Shaping a minibinder against a Roseibacillus thioesterase

A phenylalanine projects from a helix of the target, a Roseibacillus thioesterase, offering a hydrophobic surface beside an exposed strand edge. All structures and binding outcomes described here were predicted by computation, and none was measured.

Target sequence: MAWSYRRQVTFPETDASGRVHFTSVLKWAEEAEHQFLAEKGIAVLTPEGGWPRVGVQCDYRLPFAFGDEFEVELVLAQMGRKSLRWSFRILNVSSDVAAEGEMTTVFVEQGEATEIPQAVRALLDE

Starting binder: QSLILAALEAALAALAERGPSNFDFYGPFNNAREDFDLDEILDYRGHRFRVRLRVRKDEDGDYFVYFDIRLEDQ

In silico complex, binder last:
């Protein structure tokens, strides 16, 4: 089973018509990635660095509105030397795939992209 | 906030000032009135991004959005 992150759309995420702007799906994918890392005990941000996102692509096909639940299924698709590639699907209450895509993060330490430490790799593999 | 999200929002704001008068970049994607493509290089806070956007009509007549934003090497 894929790891997933679930919550409801909040009022600030909607416009006057009660609909969600399409850029919100990027925020939801980012929330899921941050929660995933937190559950693995991996710091999302440190004074020296973190996991800046350097690429994202997404097909967004079905709308969301205020109060809708969404579920982000998130998969670590590839672990590179310095980078992670994530794939995600965002499901609506009917379990339809409303959005799907990929994003790439890079491990940064001391302001520079560096090799992911072995200890961090081990946590990601659990 | 994520730098890549901020770059996307900056690109959309700049295009609202230059783009087709009938396209609402900030509304829900079902408010789009026509097919639209974007492929722009944007400098944002010292970083170069490539922003691609594709708005298309589906079989039911509703619009959907594909977007692709990438940090370019300098």
């Amino acid at each position: 089973m894929a790891w997933s992150y679930r919550r409801q759309v909040t009022f600030p995420e909607t416009d006057a018509s009660g609909r969600v702007h399409f850029t919100s799906v990027l925020k939801w994918a980012e929330e899921a990635e941050h929660q995933f890392l937190a559950e693995k005990g991996i710091a999302v941000l440190t004074p020296e660095g973190g996991w800046p996102r350097v690429g994202v692509q997404c097909d967004y096909r079905l709308p969301f509105a205020f109060g809708d639940e969404f579920e982000v299924e998130l998969v670590l698709a590839q672990m590179g030397r310095k980078s992670l590639r994530w794939s995600f699907r965002i499901l609506n209450v009917s379990s339809d795939v409303a959005a799907e895509g990929e994003m790439t993060t890079v491990f940064v330490e001391q302001g520079e992209a560096t090799e992911i430490p072995q200890a961090v790799r081990a946590l990601l593999d659990e | 906030q994520s730098l890549i999200l901020a770059a996307l929002e900056a690109a959309l704001a700049a295009l609202a000032e230059r783009g087709p008068s009938n396209f609402d970049f900030y509304g829900p994607f079902n408010n789009a009135r026509e097919d639209f493509d974007l492929d722009e290089i944007l400098d944002y806070r010292g970083h170069r991004f490539r922003v691609r956007l594709r708005v298309r009509k589906d079989e039911d007549g509703d619009y959907f959005v594909y977007f692709d934003i990438r940090l370019e090497d300098q």

That phenylalanine, Phe22, was surrounded by binder Leu12, Leu53, Val65 and Phe67. The binder's third strand paired with the target's edge from Val54 to Tyr60, while its first helix rested against target Thr23, Leu26 and Lys27. Each trial mutated the best design so far, called the incumbent.

In trial 1, F64N+F67V had far lower predicted affinity than the incumbent. Binder Phe64 had lain against target Arg61, and Phe67 against target Phe22, Val25, Val56 and Cys58. The variant could not be placed reliably. Removing both rings may have left the strand too little support.

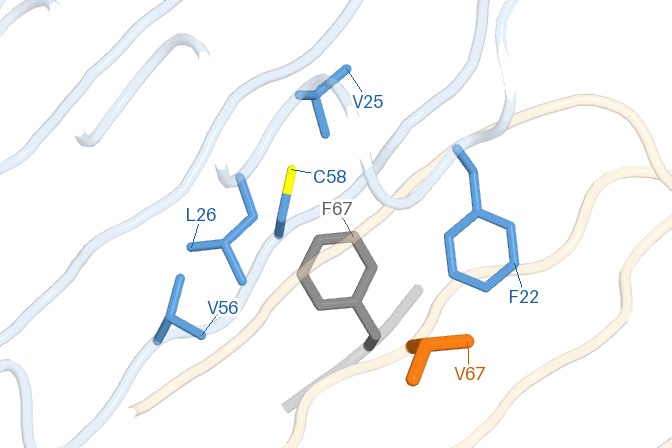
F67V is laid onto the earlier pose near target Phe22, Val56 and Cys58, with the old side chain gray, the new one orange and target residues blue. Dashes in these pictures mark polar contacts in a single prediction; only those that persist from model to model count as bonds in the text.

In simulations for trial 2, F29P+N31Q bound about as favorably as the incumbent. Binder Phe29 had covered target Tyr60 through Pro63, and Asn31 had grazed target Arg19. Neither replacement held a lasting contact, so the contacts do not explain the tie.

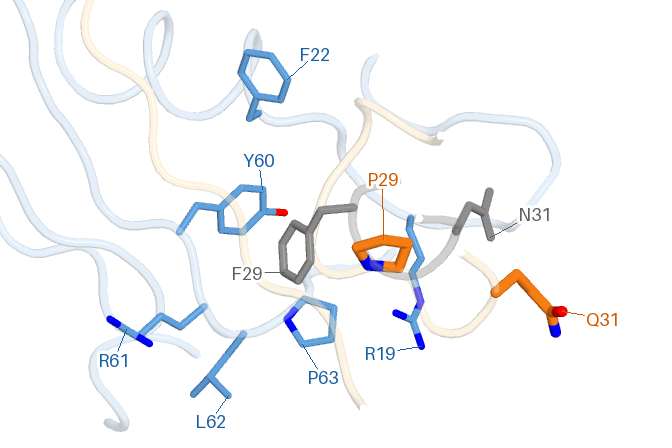
F29P+N31Q is shown with target Arg19 and Tyr60 through Pro63.

The predicted affinity of N30D+F64N, in trial 3, stayed roughly level with the incumbent. Binder Asp30 turned a glancing contact with target Arg19 into a salt bridge, while Asn64 still lay against target Arg61. A gain from charge pairing may have offset the lost ring, or both effects may have been small.

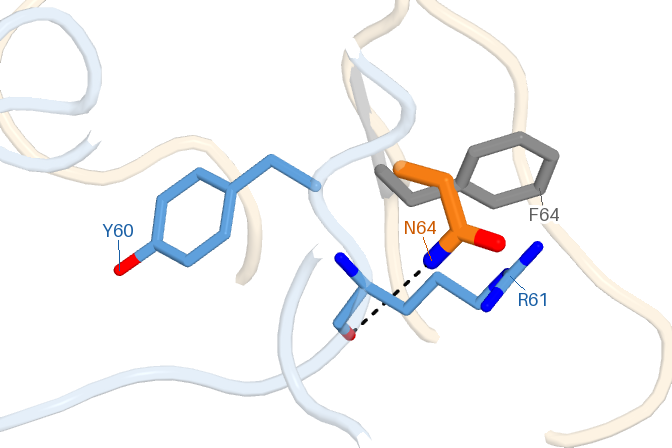
F64N is shown beside target Tyr60 and Arg61.

Per the model, P28A+F29P+N30D boosted affinity in trial 4, and it became the incumbent. Binder Asp30 again paired with target Arg19 and also met Pro63. This time binder Pro29 rested on target Tyr60, Arg61 and Leu62, while Ala28 added a light touch on Tyr60. Moving the rigid proline along by one position may have fitted the loop to this surface, although no mutation was tested alone.

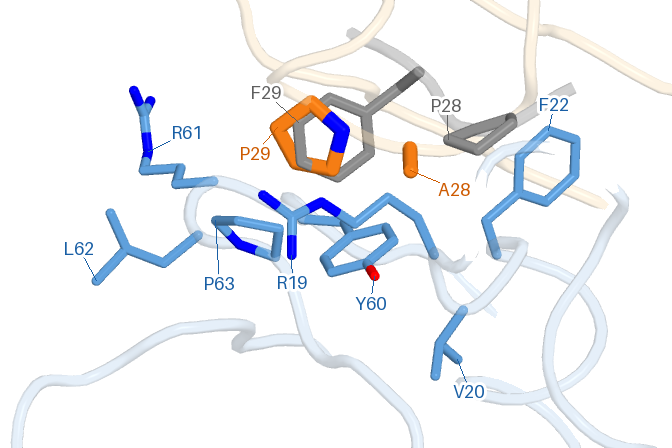
F29P+P28A is shown near target Arg19, Val20 and Tyr60 through Pro63.

With Y26F+L53K, in trial 5, the modelled interaction was severely undermined. Binder residue 26 moved from the fringe of target His21 to Arg19 and Pro63, the pose shifted, and binder Ile4 lost target Arg53 through Gly55. Binder Lys53 still reached target Phe22, but a charged group probably suits that ring less well than leucine does.

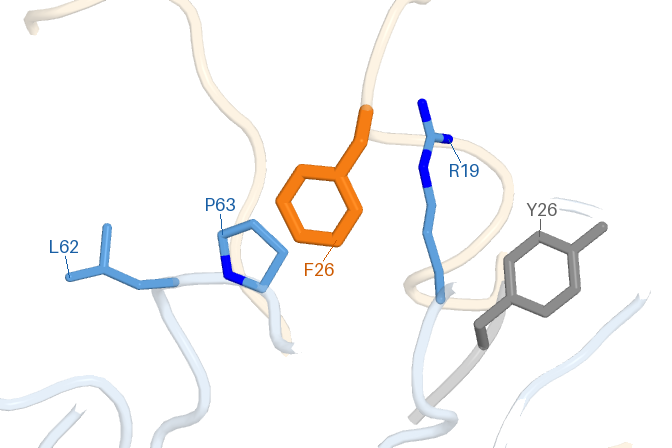
Y26F is shown near target Arg19, Leu62 and Pro63, with the old binder laid onto the new pose.

In trial 6, N31Q+F67V had higher predicted affinity and was carried forward. Binder Gln31 kept the hydrogen bond to target Ser17 and, being longer, also leaned on Arg19. Binder Val67 preserved the contacts with target Phe22, Leu26 and Cys58, including the backbone bond. Both mutations had appeared in discarded variants, which suggests that their value depended on the surrounding sequence.

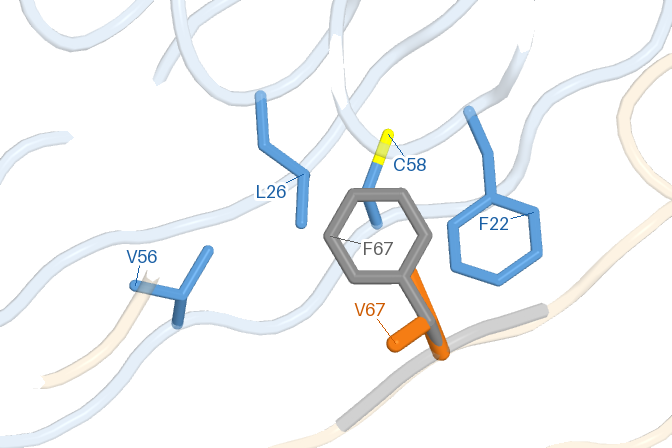
F67V is shown among target Phe22, Leu26, Val56 and Cys58.

Simulations in trial 7 had S2K+I4L+L5Y binding less favorably than the incumbent. Binder Leu4 added target Val56 to its neighbours, and Tyr5 hydrogen-bonded to the backbone of target Leu26. However, binder Lys2 lost serine's bonds to target Glu30, and binder Gln1 and Glu9 released target Lys27. The new contacts apparently could not repay those polar losses.

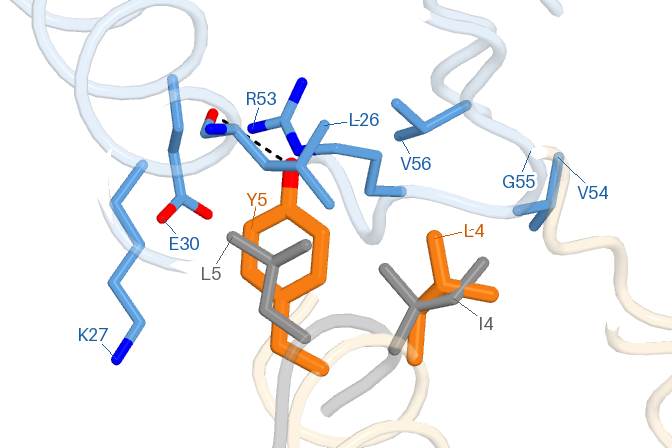
L5Y+I4L is shown with target Leu26, Lys27, Glu30 and Arg53 through Val56.

In trial 8, the predicted affinity of E9R+L53E sank far below the incumbent. Binder residue 9 traded its salt bridge with target Lys27 for one with Glu30, which lost contacts with binder Ser2 and Leu5. Binder Glu53 put a carboxylate against target Phe22. Either the rearranged polar contacts or the cost of burying a charge could have been responsible.

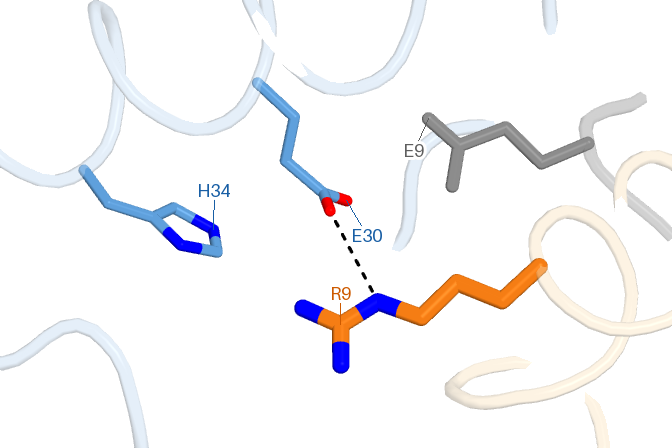
E9R is shown near target Glu30 and His34, with the old binder laid onto the new pose.

According to the model, V65I+D68S raised affinity in trial 9, and both mutations were kept. Binder Ile65 retained the backbone bond to target Tyr60 and offered Phe22 a larger hydrophobic side chain, perhaps a closer fit. Binder Ser68 stayed against target Gln57. New hydrogen bonds, from binder Gln31 to target Asp15 and binder Tyr66 to target Gln57, may also have helped.

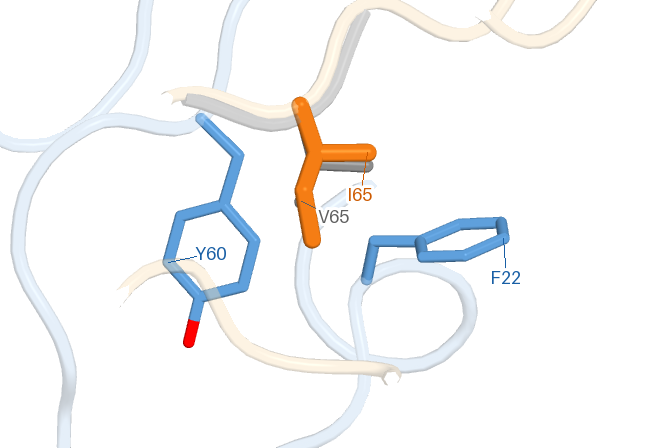
V65I is shown beside target Phe22 and Tyr60.

In trial 10, Y44V+F64N weakened the computed interaction. Binder residue 44 had no lasting target contact in either form, and residue 64 remained against target Arg61. The binder's helix lost some packing on target Thr23 and Glu30, though packing grew elsewhere. The contacts give no clear cause, but Tyr44 may have supported the binder's own fold.

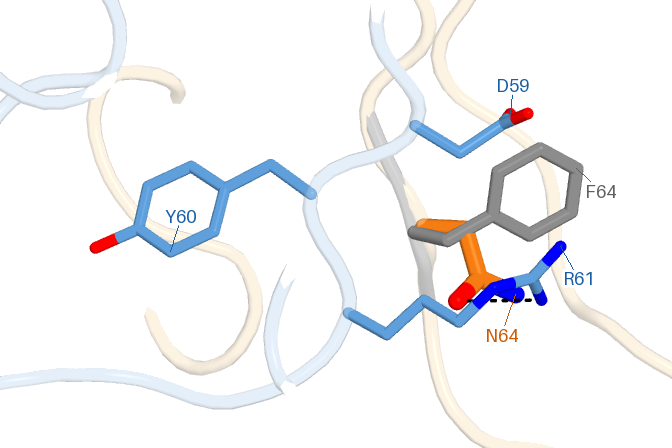
F64N is shown with target Asp59, Tyr60 and Arg61.

Variant P20I+F64N, in trial 11, had similar predicted affinity and was not kept. Binder residue 20 stayed out of the interface. Binder Asn64 remained on target Arg61 and added hydrogen bonds to Asp59 and the Tyr60 backbone. Such bonds often gain little because they replace bonds to water.

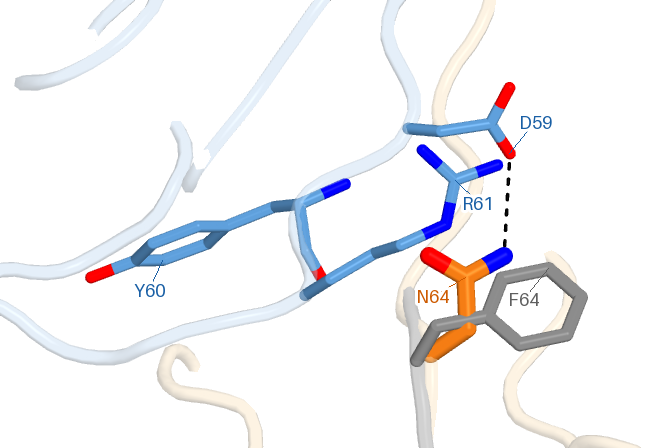
F64N is shown near target Asp59 through Arg61.

In simulations for trial 12, Q1S+F23V+A32L bound far less favorably than the incumbent. No dependable complex emerged. Of the original binder residues, only Gln1 had held a steady contact, a hydrogen bond to target Lys27. The other mutations may have distorted the binding loop, but the contacts leave the cause open.

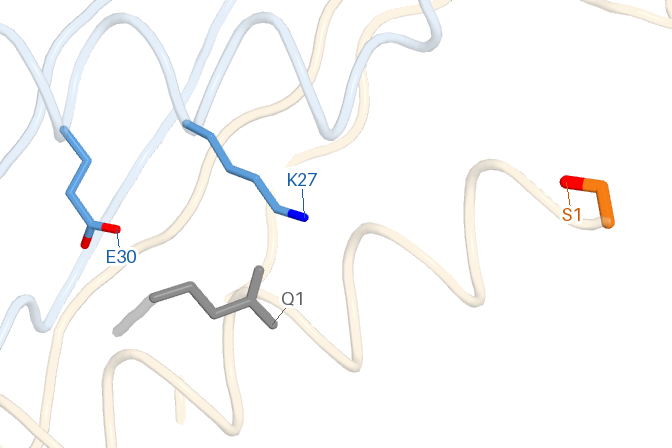
Q1S is laid onto the earlier pose near target Lys27 and Glu30.

In trial 13, the expected affinity of D24T+F64N stayed about level, and the incumbent remained. Binder residue 24 did not engage the target before or after, and Asn64 took over the ring's contact with target Arg61. Again, position 64 seemed not to require an aromatic side chain.

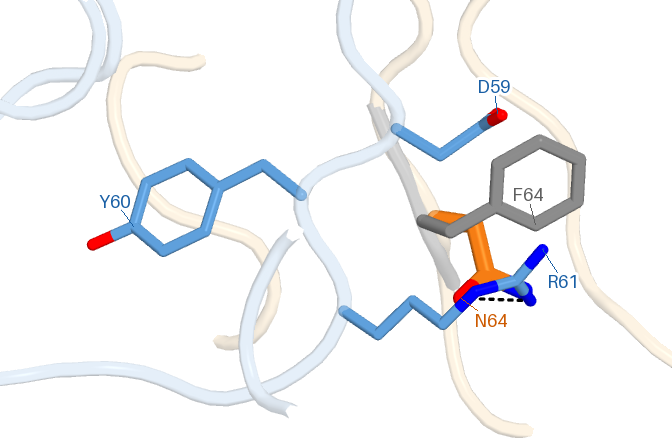
F64N is shown alongside target Asp59, Tyr60 and Arg61.

Per the model, Q1R+Q31N lowered affinity in trial 14. Binder Arg1 only brushed target Lys27, where glutamine had made a hydrogen bond. Binder Asn31 lost the contacts with target Asp15, Ser17 and Arg19, and neighbouring loop contacts rearranged. The shorter amide may have reached this polar patch less easily, though either mutation could have caused the decline.

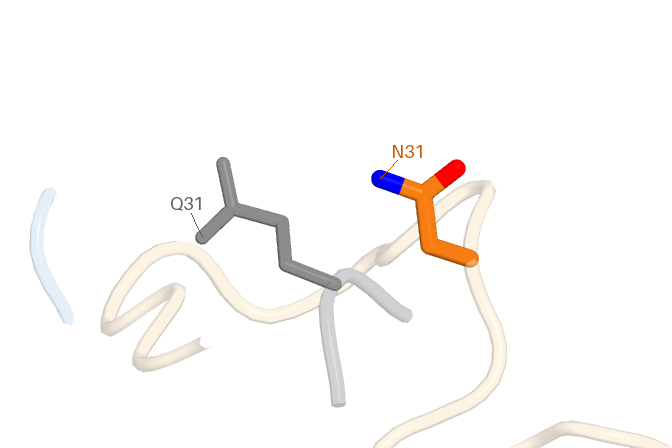
Q31N is shown with the old binder laid onto the new pose and no target residue close enough to draw.

With S2G+I69Q, in trial 15, the predicted interaction was greatly undermined. Binder Gly2 lost the hydrogen bonds to target Glu30. The backbone of binder residue 69 paired with target Val54 instead of Val56, in a different pose. Isoleucine favors strands and may have helped hold the two edges in register.

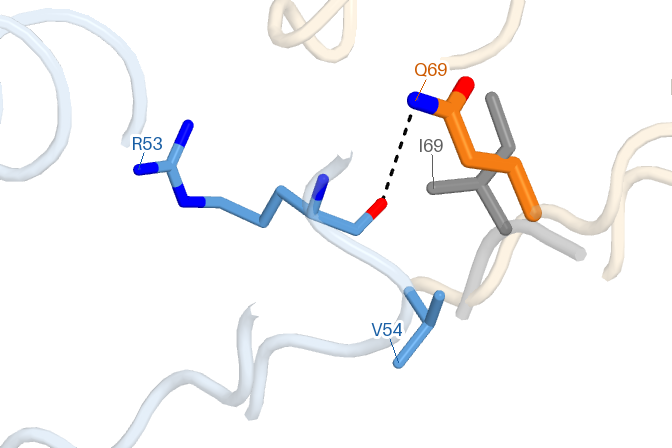
I69Q is shown near target Arg53 and Val54, with the old binder laid onto the new pose.

Simulations in trial 16 had S2Y+V67F binding far less favorably than the incumbent. Binder Phe67 kept valine's contacts and added packing on target Cys58. Binder Tyr2, however, lost target Glu30, and binder Glu9 lost target Thr23 and Lys27. This points to disruption around the binder's first helix, although crowding by the restored ring cannot be excluded.

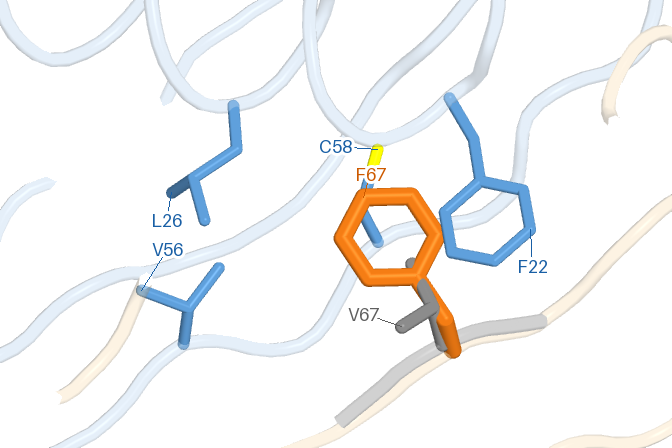
V67F is shown among target Phe22, Leu26, Val56 and Cys58.

The best design was the one from trial 9, carrying P28A+F29P+N30D+N31Q+V65I+F67V+D68S. It was predicted to bind far better than the start, with a confidently modelled interface.

Final binder: QSLILAALEAALAALAERGPSNFDFYGAPDQAREDFDLDEILDYRGHRFRVRLRVRKDEDGDYFIYVSIRLEDQ

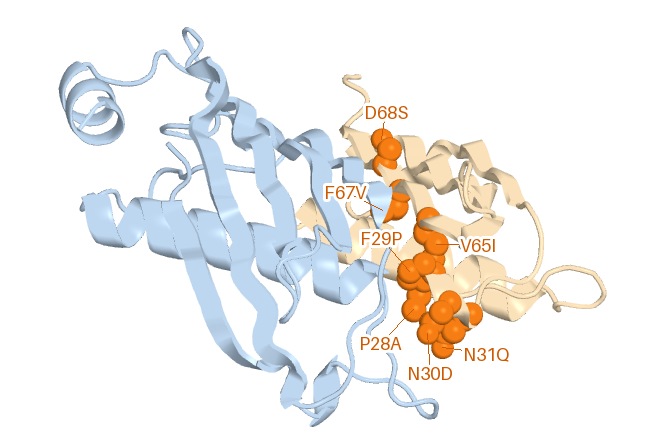
The final complex shows the target in pale blue and the binder in pale orange, with side chains that differ from the start as orange spheres.

The predictions favor a binder whose residues 65, 67, 69 and 71 pair through their backbones with target Tyr60, Cys58, Val56 and Val54. Around target Phe22 they favor hydrophobic side chains, here binder Leu12, Phe25, Leu53, Ile65 and Val67. In the binder's loop, they favor a small residue and a proline at 28 and 29 against target Tyr60, an acid at 30 for target Arg19, and a long amide at 31 for target Asp15 and Ser17. At the amino terminus, they favor binder Ser2 for target Glu30, and binder Gln1 and Glu9 for target Lys27.

Binder position 64 often tolerated asparagine, without predicted gain. The changes to avoid, each seen only alongside other mutations, are replacing Ser2 or Gln1, putting a charge at 53, reversing the charge at 9 and making 69 polar. Even binder residues outside the interface, such as Phe23, Ala32 and Tyr44, should not be assumed free to change.